Design review of a minibinder against a Peniophora DRBM domain-containing protein

A helical lysine, ringed by binder aspartates in the starting model, was the most distinctive residue of the site. It belonged to the target, a DRBM domain-containing protein from an unclassified Peniophora, possibly represented here by a single domain.

Target sequence: MTPDFQSSVDYIMILNNYLGRTKQLSGFRWQLTQDGLLQSPKHHAIAQLNGEMIGSGSGESKNIAKKNAAFSALVHLGQL

Starting binder, 72 residues: SKKIDRALQLFIKVKKGDKKAKKQLKKLLKKIKKLGGPFKDFAEVALADLNSDDDDGDQVDAAFKFLYIDLQ

Predicted complex (target, then binder):
Amino acid sequence: MTPDFQSSVDYIMILNNYLGRTKQLSGFRWQLTQDGLLQSPKHHAIAQLNGEMIGSGSGESKNIAKKNAAFSALVHLGQL
Amino acid sequence: SKKIDRALQLFIKVKKGDKKAKKQLKKLLKKIKKLGGPFKDFAEVALADLNSDDDDGDQVDAAFKFLYIDLQ
């Protein structure tokens, strides 16, 4: 079952707290890229843990992309 | 330790937009990483976040939080 995305939830904070609590912050990296026109950029975020992609997302801003990727990562980690 | 406390003081300034503090913090974190002691992983996380295009510092905040919890 895939959990429902909730726009009011701070998935980035939840992910960071999980990684910190489990001592996995040192193996975690964001990969951020941008494409599209400067007036309408599209941001992509990949959450990587120990070299493995555990989540991905995109959006109109870095924070939107990271939030979507953090949700994806939390589902992958079984934390949602 | 003195280096960790100083790093926190610099990071507080970095969150306020202080570009000199950001350079000083990176330099201090590189020194902490080279020491190879118990704070090496903390320094690696903080440097990675500060060097990224992700300028909000949320992983540095988390790194300090769990470092000070571990020091309890």

Structures and outcomes were computed, not measured, with each effect judged by comparing predicted interfaces. Each round made a substitution in the parent, the best binder up to that point.

The lysine was target K66, which formed salt bridges with binder D54, D56 and D58. The binder's third helix lay against target L25, S26 and R29, and the following loop reached target K62. Its fourth helix met target N16, N17, G20, R21, K23 and F28.

Round 1 made E44I in the binder's third helix, where the glutamate grazed target R29. Versus the parent, E44I was predicted to bind worse. The binder could not be placed reliably, so contacts offered no explanation.

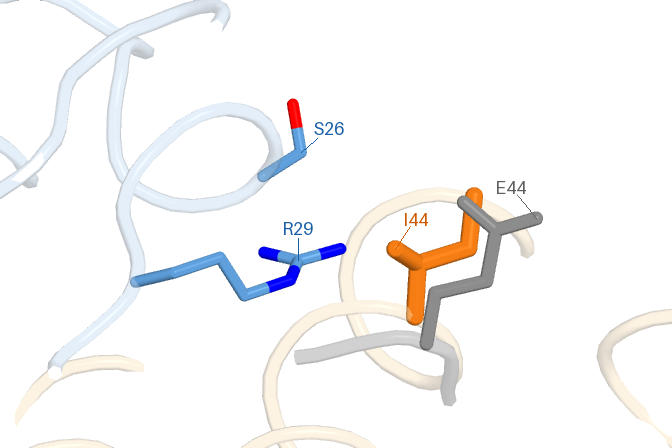
Binder E44I near target S26 and R29, with the old side chain gray, the new one orange and target residues blue. The close-ups each come from a single predicted structure, whose polar contacts are dashed; a bond that most other predictions lack is treated as absent in the text.

Round 2 made F66Y in the fourth helix, where the phenylalanine rested against target N17, G20 and R21. The substitution was expected to lower affinity. No dependable pose emerged, though the added hydroxyl may have been hard to accommodate against the target helix.

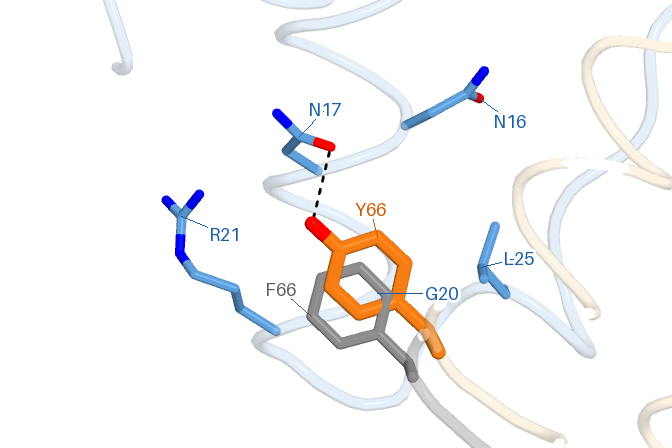
Binder F66Y with target N16, N17, G20, R21 and L25.

Round 3 made D53Q in the loop, at a residue with a backbone hydrogen bond to target K62. The modelled hold was about as tight as before, and the parent stayed. The bond persisted, as a backbone interaction can when the side chain changes, and binder A62 settled against target N16 and L25.

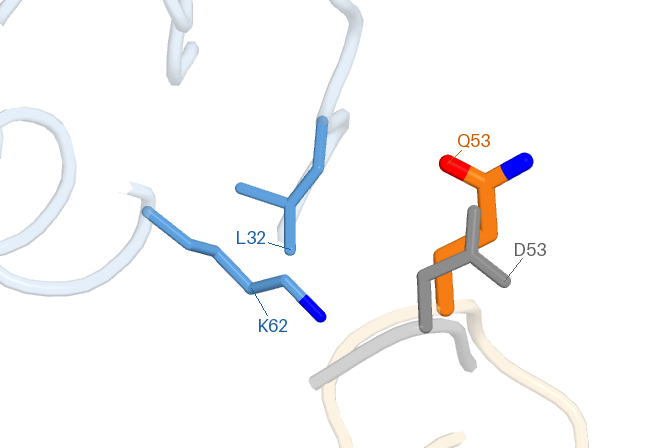
Binder D53Q with target L32 and K62.

Round 4 made L47Q, replacing a third-helix leucine that had no lasting target contact. The predicted affinity far exceeded the parent's, and L47Q was carried forward. The glutamine also stayed off the target, but binder D54 now met target L32, binder D58 met target I12, and binder Q59 hydrogen-bonded to the backbone of target F28. The benefit was probably indirect, through better seating of the loop and fourth helix.

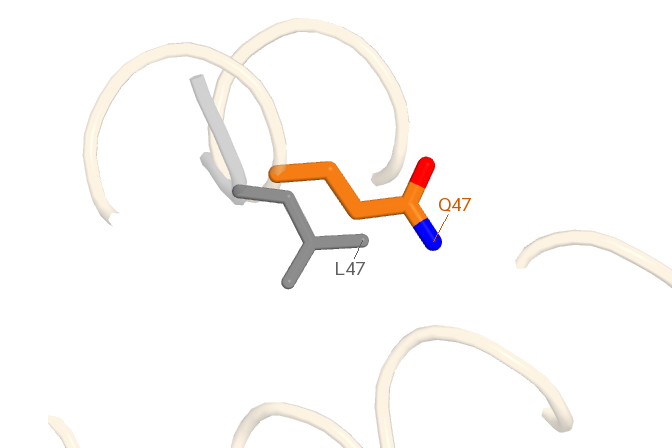
Binder L47Q, with no target residue close enough to draw.

Round 5 made K2S in the binder's N-terminal loop, away from the interface. Versus the parent, K2S was predicted to bind better, and it was kept alongside L47Q. The serine did not engage the target either, leaving the gain unexplained.

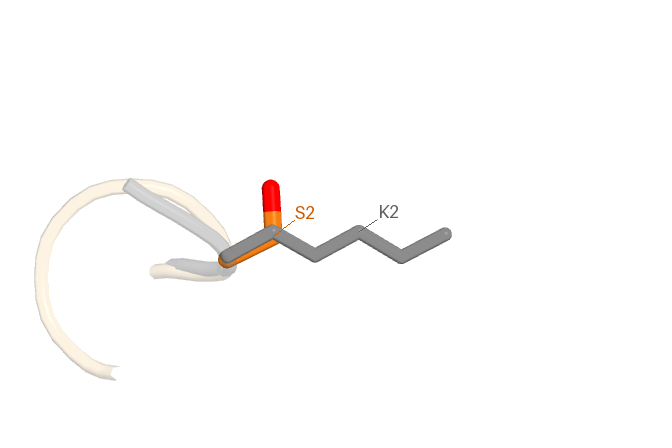
Binder K2S, with no target residue in drawing range.

Round 6 made E44N, at a glutamate that now brushed target S26 and R29. This was expected to lower affinity. The asparagine kept no regular contact. Since isoleucine had also fared worse, the negative charge near target R29 may have helped even without a salt bridge.

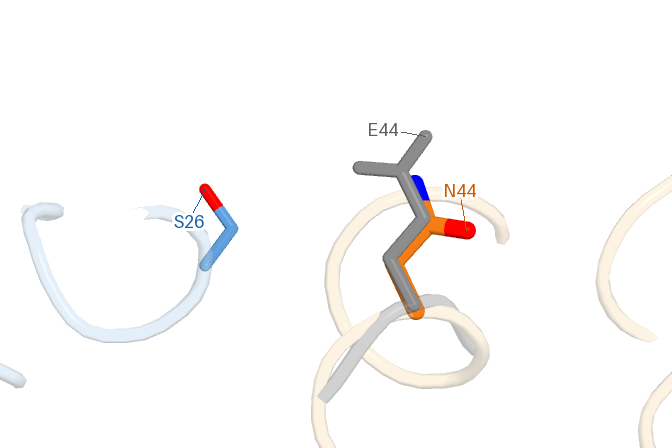
Binder E44N with target S26.

Round 7 made D49Q, at a third-helix aspartate without a persistent target contact. The effect on the modelled hold was a large loosening. The glutamine found no partner, and although binder Q59 gained target L25, binder A48, D53 and D58 lost their contacts with target R29, K62 and I12, respectively. The aspartate may have supported the shape of the helix and adjoining loop.

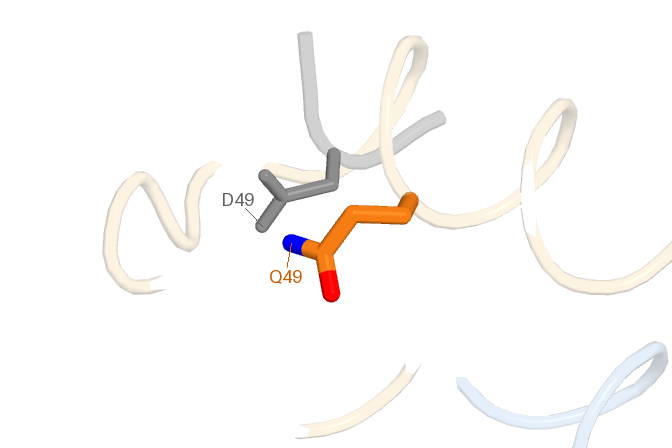
Binder D49Q, with no target residue near enough to show.

Round 8 made K65N in the fourth helix, where the lysine hydrogen-bonded to target N17. The computed affinity trailed the parent's by a wide margin. The bond disappeared, while binder D41 picked up target S26. Asparagine was probably too short to reach across, and it is also a poor helix former.

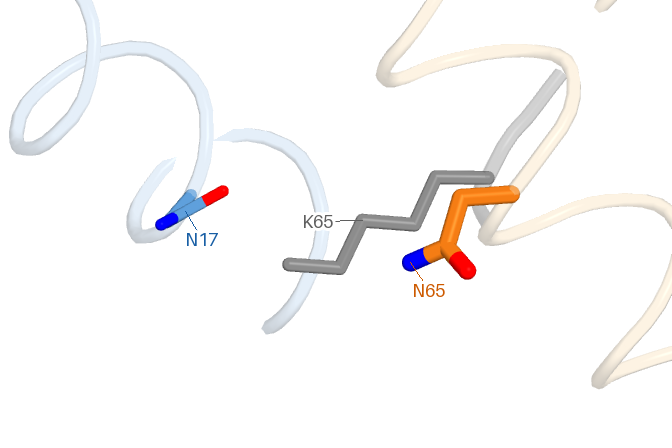
Binder K65N with target N17.

Round 9 made Q59F in the fourth helix, where the glutamine lay against target F28 and W30 and hydrogen-bonded to the F28 backbone. Versus the parent, Q59F was predicted to bind far worse. The binder adopted a different pose, with the phenylalanine off the target. Despite its aromatic neighbours, this position seemed to need a well-placed amide.

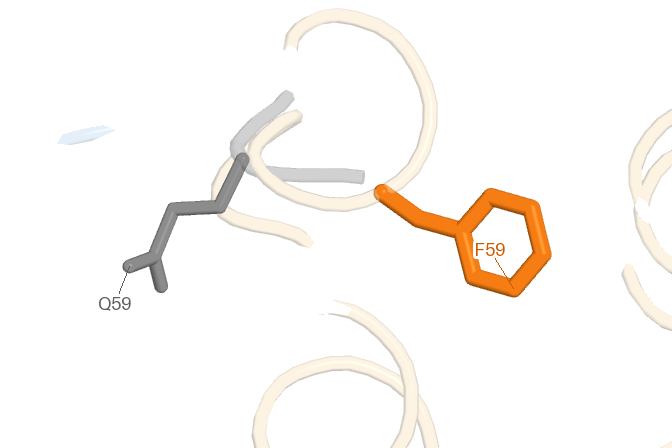
Binder Q59F, with the old binder laid onto the new pose and no target residue close enough to draw.

Round 10 made D70W, at a fourth-helix aspartate salt-bridged to target K23. The substitution was expected to lower affinity sharply. The tryptophan leaned on that lysine, but nonpolar contact was apparently a poor replacement for the charge pair.

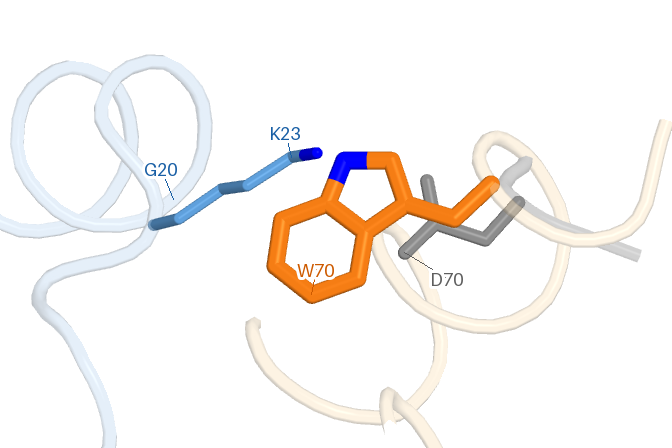
Binder D70W with target G20 and K23.

Round 11 made D58W at the start of the fourth helix, where the aspartate touched target I12, hydrogen-bonded to N16 and paired with K66. The predicted hold became far looser. The tryptophan only skimmed target N16. Binder D41 gained target S26, but binder D53, Q59 and K65 lost target K62, W30 and N17, respectively. A bulky, neutral ring in this polar spot probably unseated its neighbours.

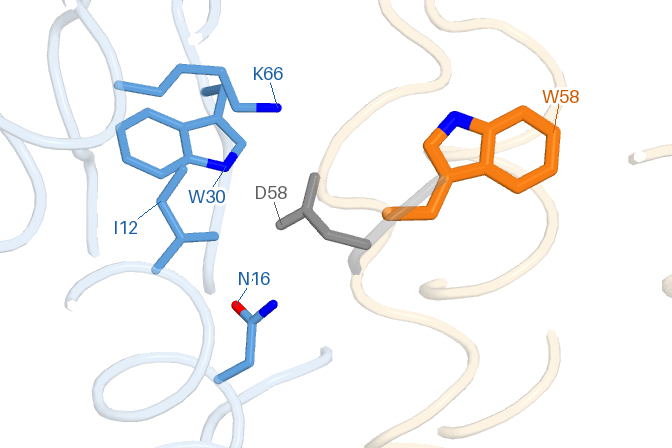
Binder D58W with target I12, N16, W30 and K66.

Round 12 made Q59N, shortening the glutamine that contacted target F28 and W30. The modelled affinity fell far behind the parent's. The asparagine still touched target F28 but lost the backbone hydrogen bond and W30, and binder D54 lost its packing against target L32 and K66. The amide apparently needed glutamine's extra methylene to reach its partners.

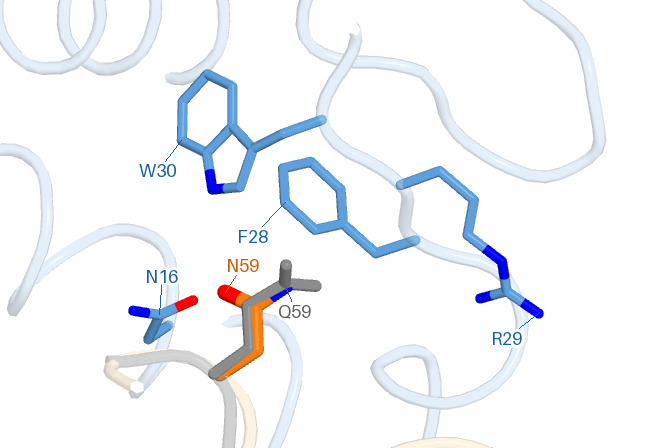
Binder Q59N with target N16, F28, R29 and W30.

Round 13 made D55A, at a loop aspartate in glancing contact with target K62. Versus the parent, D55A was predicted to bind far worse. The alanine had no stable contact, binder D53 lost its bond to target K62, and binder D54 and Q59 lost packing against target K66 and W30, respectively. The aspartate may have both shaped the loop and attracted the nearby lysines.

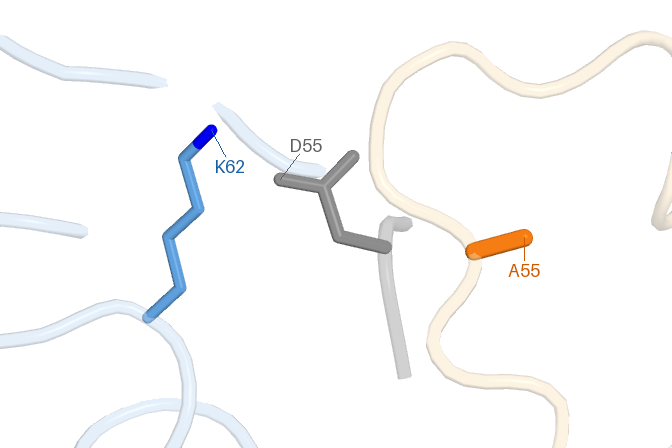
Binder D55A with target K62.

Round 14 made G57Y, at a loop glycine just before the fourth helix that did not engage the target. It was expected to raise affinity greatly, and it joined L47Q and K2S in the parent. The tyrosine made no lasting target contact, but binder D58 gained a hydrogen bond to target W30 and binder Q59 gained one to target N16, while binder D54 lost packing against target K66. Replacing a flexible glycine may have steadied the entry to the helix.

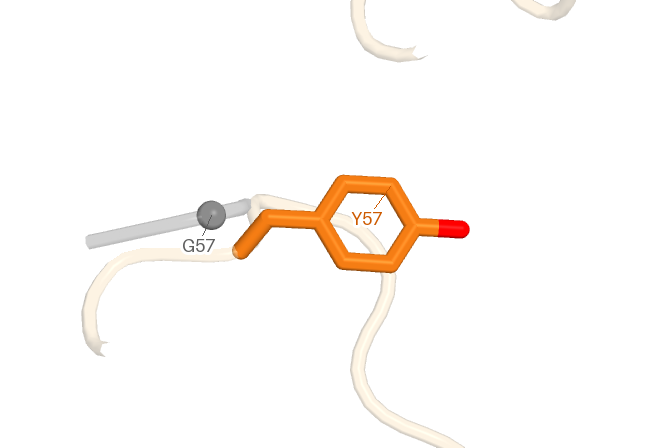
Binder G57Y, with no target residue within drawing distance.

Round 15 made A48E in the third helix, where the alanine sat against target R29. The modelled hold became looser. Yet the glutamate kept that contact and added a salt bridge to the arginine, and binder D55 paired with target K62. Binder D54 lost target L32, but the contacts did not clearly explain the result. Exposed salt bridges often repay little of the cost of shedding water.

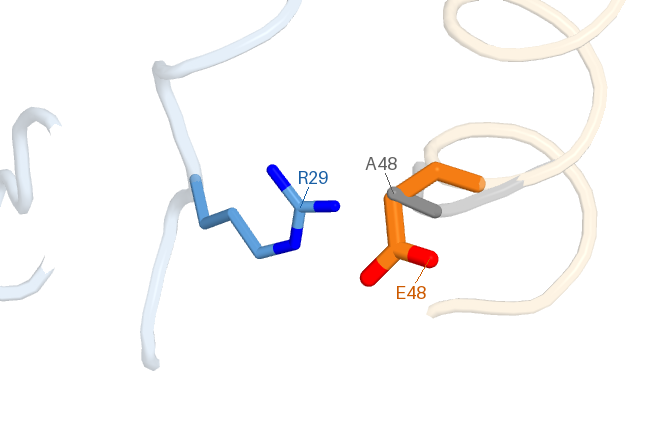
Binder A48E with target R29.

Round 16 made A48Q, at the same alanine beside target R29. The predicted affinity roughly equalled the parent's, and alanine stayed. The glutamine still met the arginine, while binder D54 lost target L32 and binder Q59 lost target W30. With a similarly sized side chain tolerated, glutamate's penalty probably came from its charge.

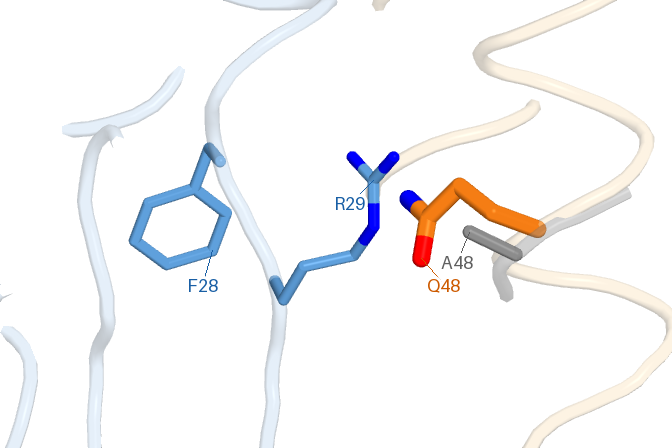
Binder A48Q with target F28 and R29.

Round 17 made K65Q, at the lysine hydrogen-bonded to target N17. Versus the parent, K65Q was predicted to bind about equally well, and it was not adopted. The glutamine only brushed target N17, so neither the charge nor the bond appeared essential. Length or helix preference may have separated it from asparagine, though the two were tried in different parents.

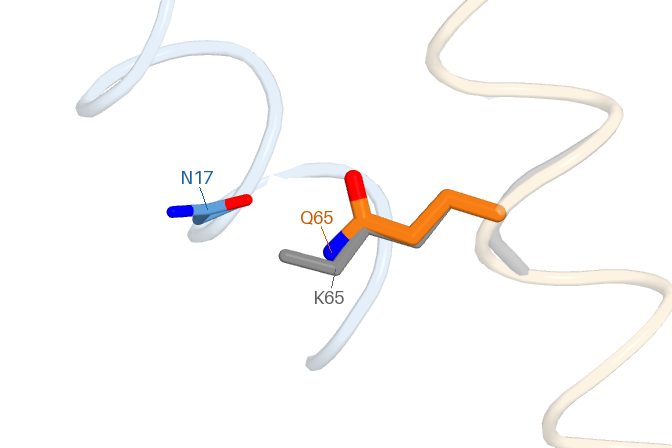
Binder K65Q with target N17.

Round 18 made D54E in the loop, where the aspartate touched target L32 and paired with target K66. The substitution was expected to lower affinity. The glutamate kept the salt bridge but lost the leucine, while binder D55 paired with target K62. With charge unchanged, the longer side chain probably fitted less well.

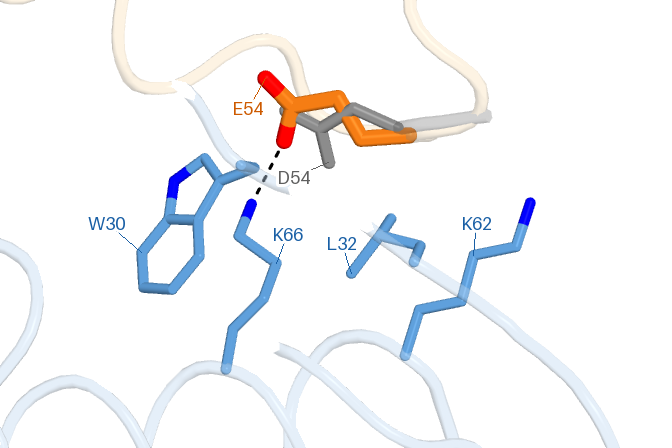
Binder D54E with target W30, L32, K62 and K66.

The best design was K2S+L47Q+G57Y, predicted to bind far better than the start, with a confidently modelled interface.

Final binder: SSKIDRALQLFIKVKKGDKKAKKQLKKLLKKIKKLGGPFKDFAEVAQADLNSDDDDYDQVDAAFKFLYIDLQ

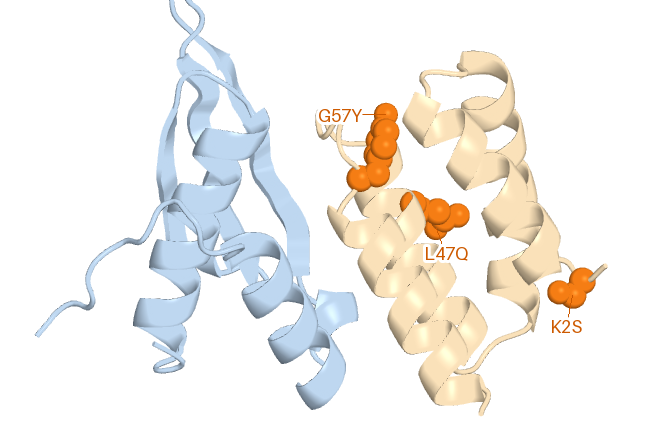
The whole final complex, with the target pale blue, the binder pale orange and the side chains of K2S+L47Q+G57Y as orange spheres.

The predictions favored an acidic binder loop facing target K62, N63 and K66, with aspartates at binder positions 54, 55 and the untested 56. Binder position 53 bonded through backbone and accepted glutamine. At the centre, they favored a small acid at binder 58, against target I12, N16, W30 and K66, and glutamine's full reach at binder 59, against target N16, F28 and W30. Farther along, they preferred lysine or glutamine at binder 65, phenylalanine at binder 66 over target G20, and aspartate at binder 70 opposite target K23. Near target R29, binder 44 did best as glutamate and binder 48 as a neutral residue. Binder V45 and A62 supplied nonpolar contact with target L25 but were never varied.

The predictions disfavored aromatic rings in place of the polar contacts at binder 58, 59 and 70, a hydroxyl on the ring at 66, asparagine at 59 or 65, glutamate at 48 or 54, and the loss of aspartate at 49 or 55. Every predicted gain came from a position without lasting target contact, so the favored binder kept its contact residues and supported them with serine at 2, glutamine at 47 and tyrosine at 57.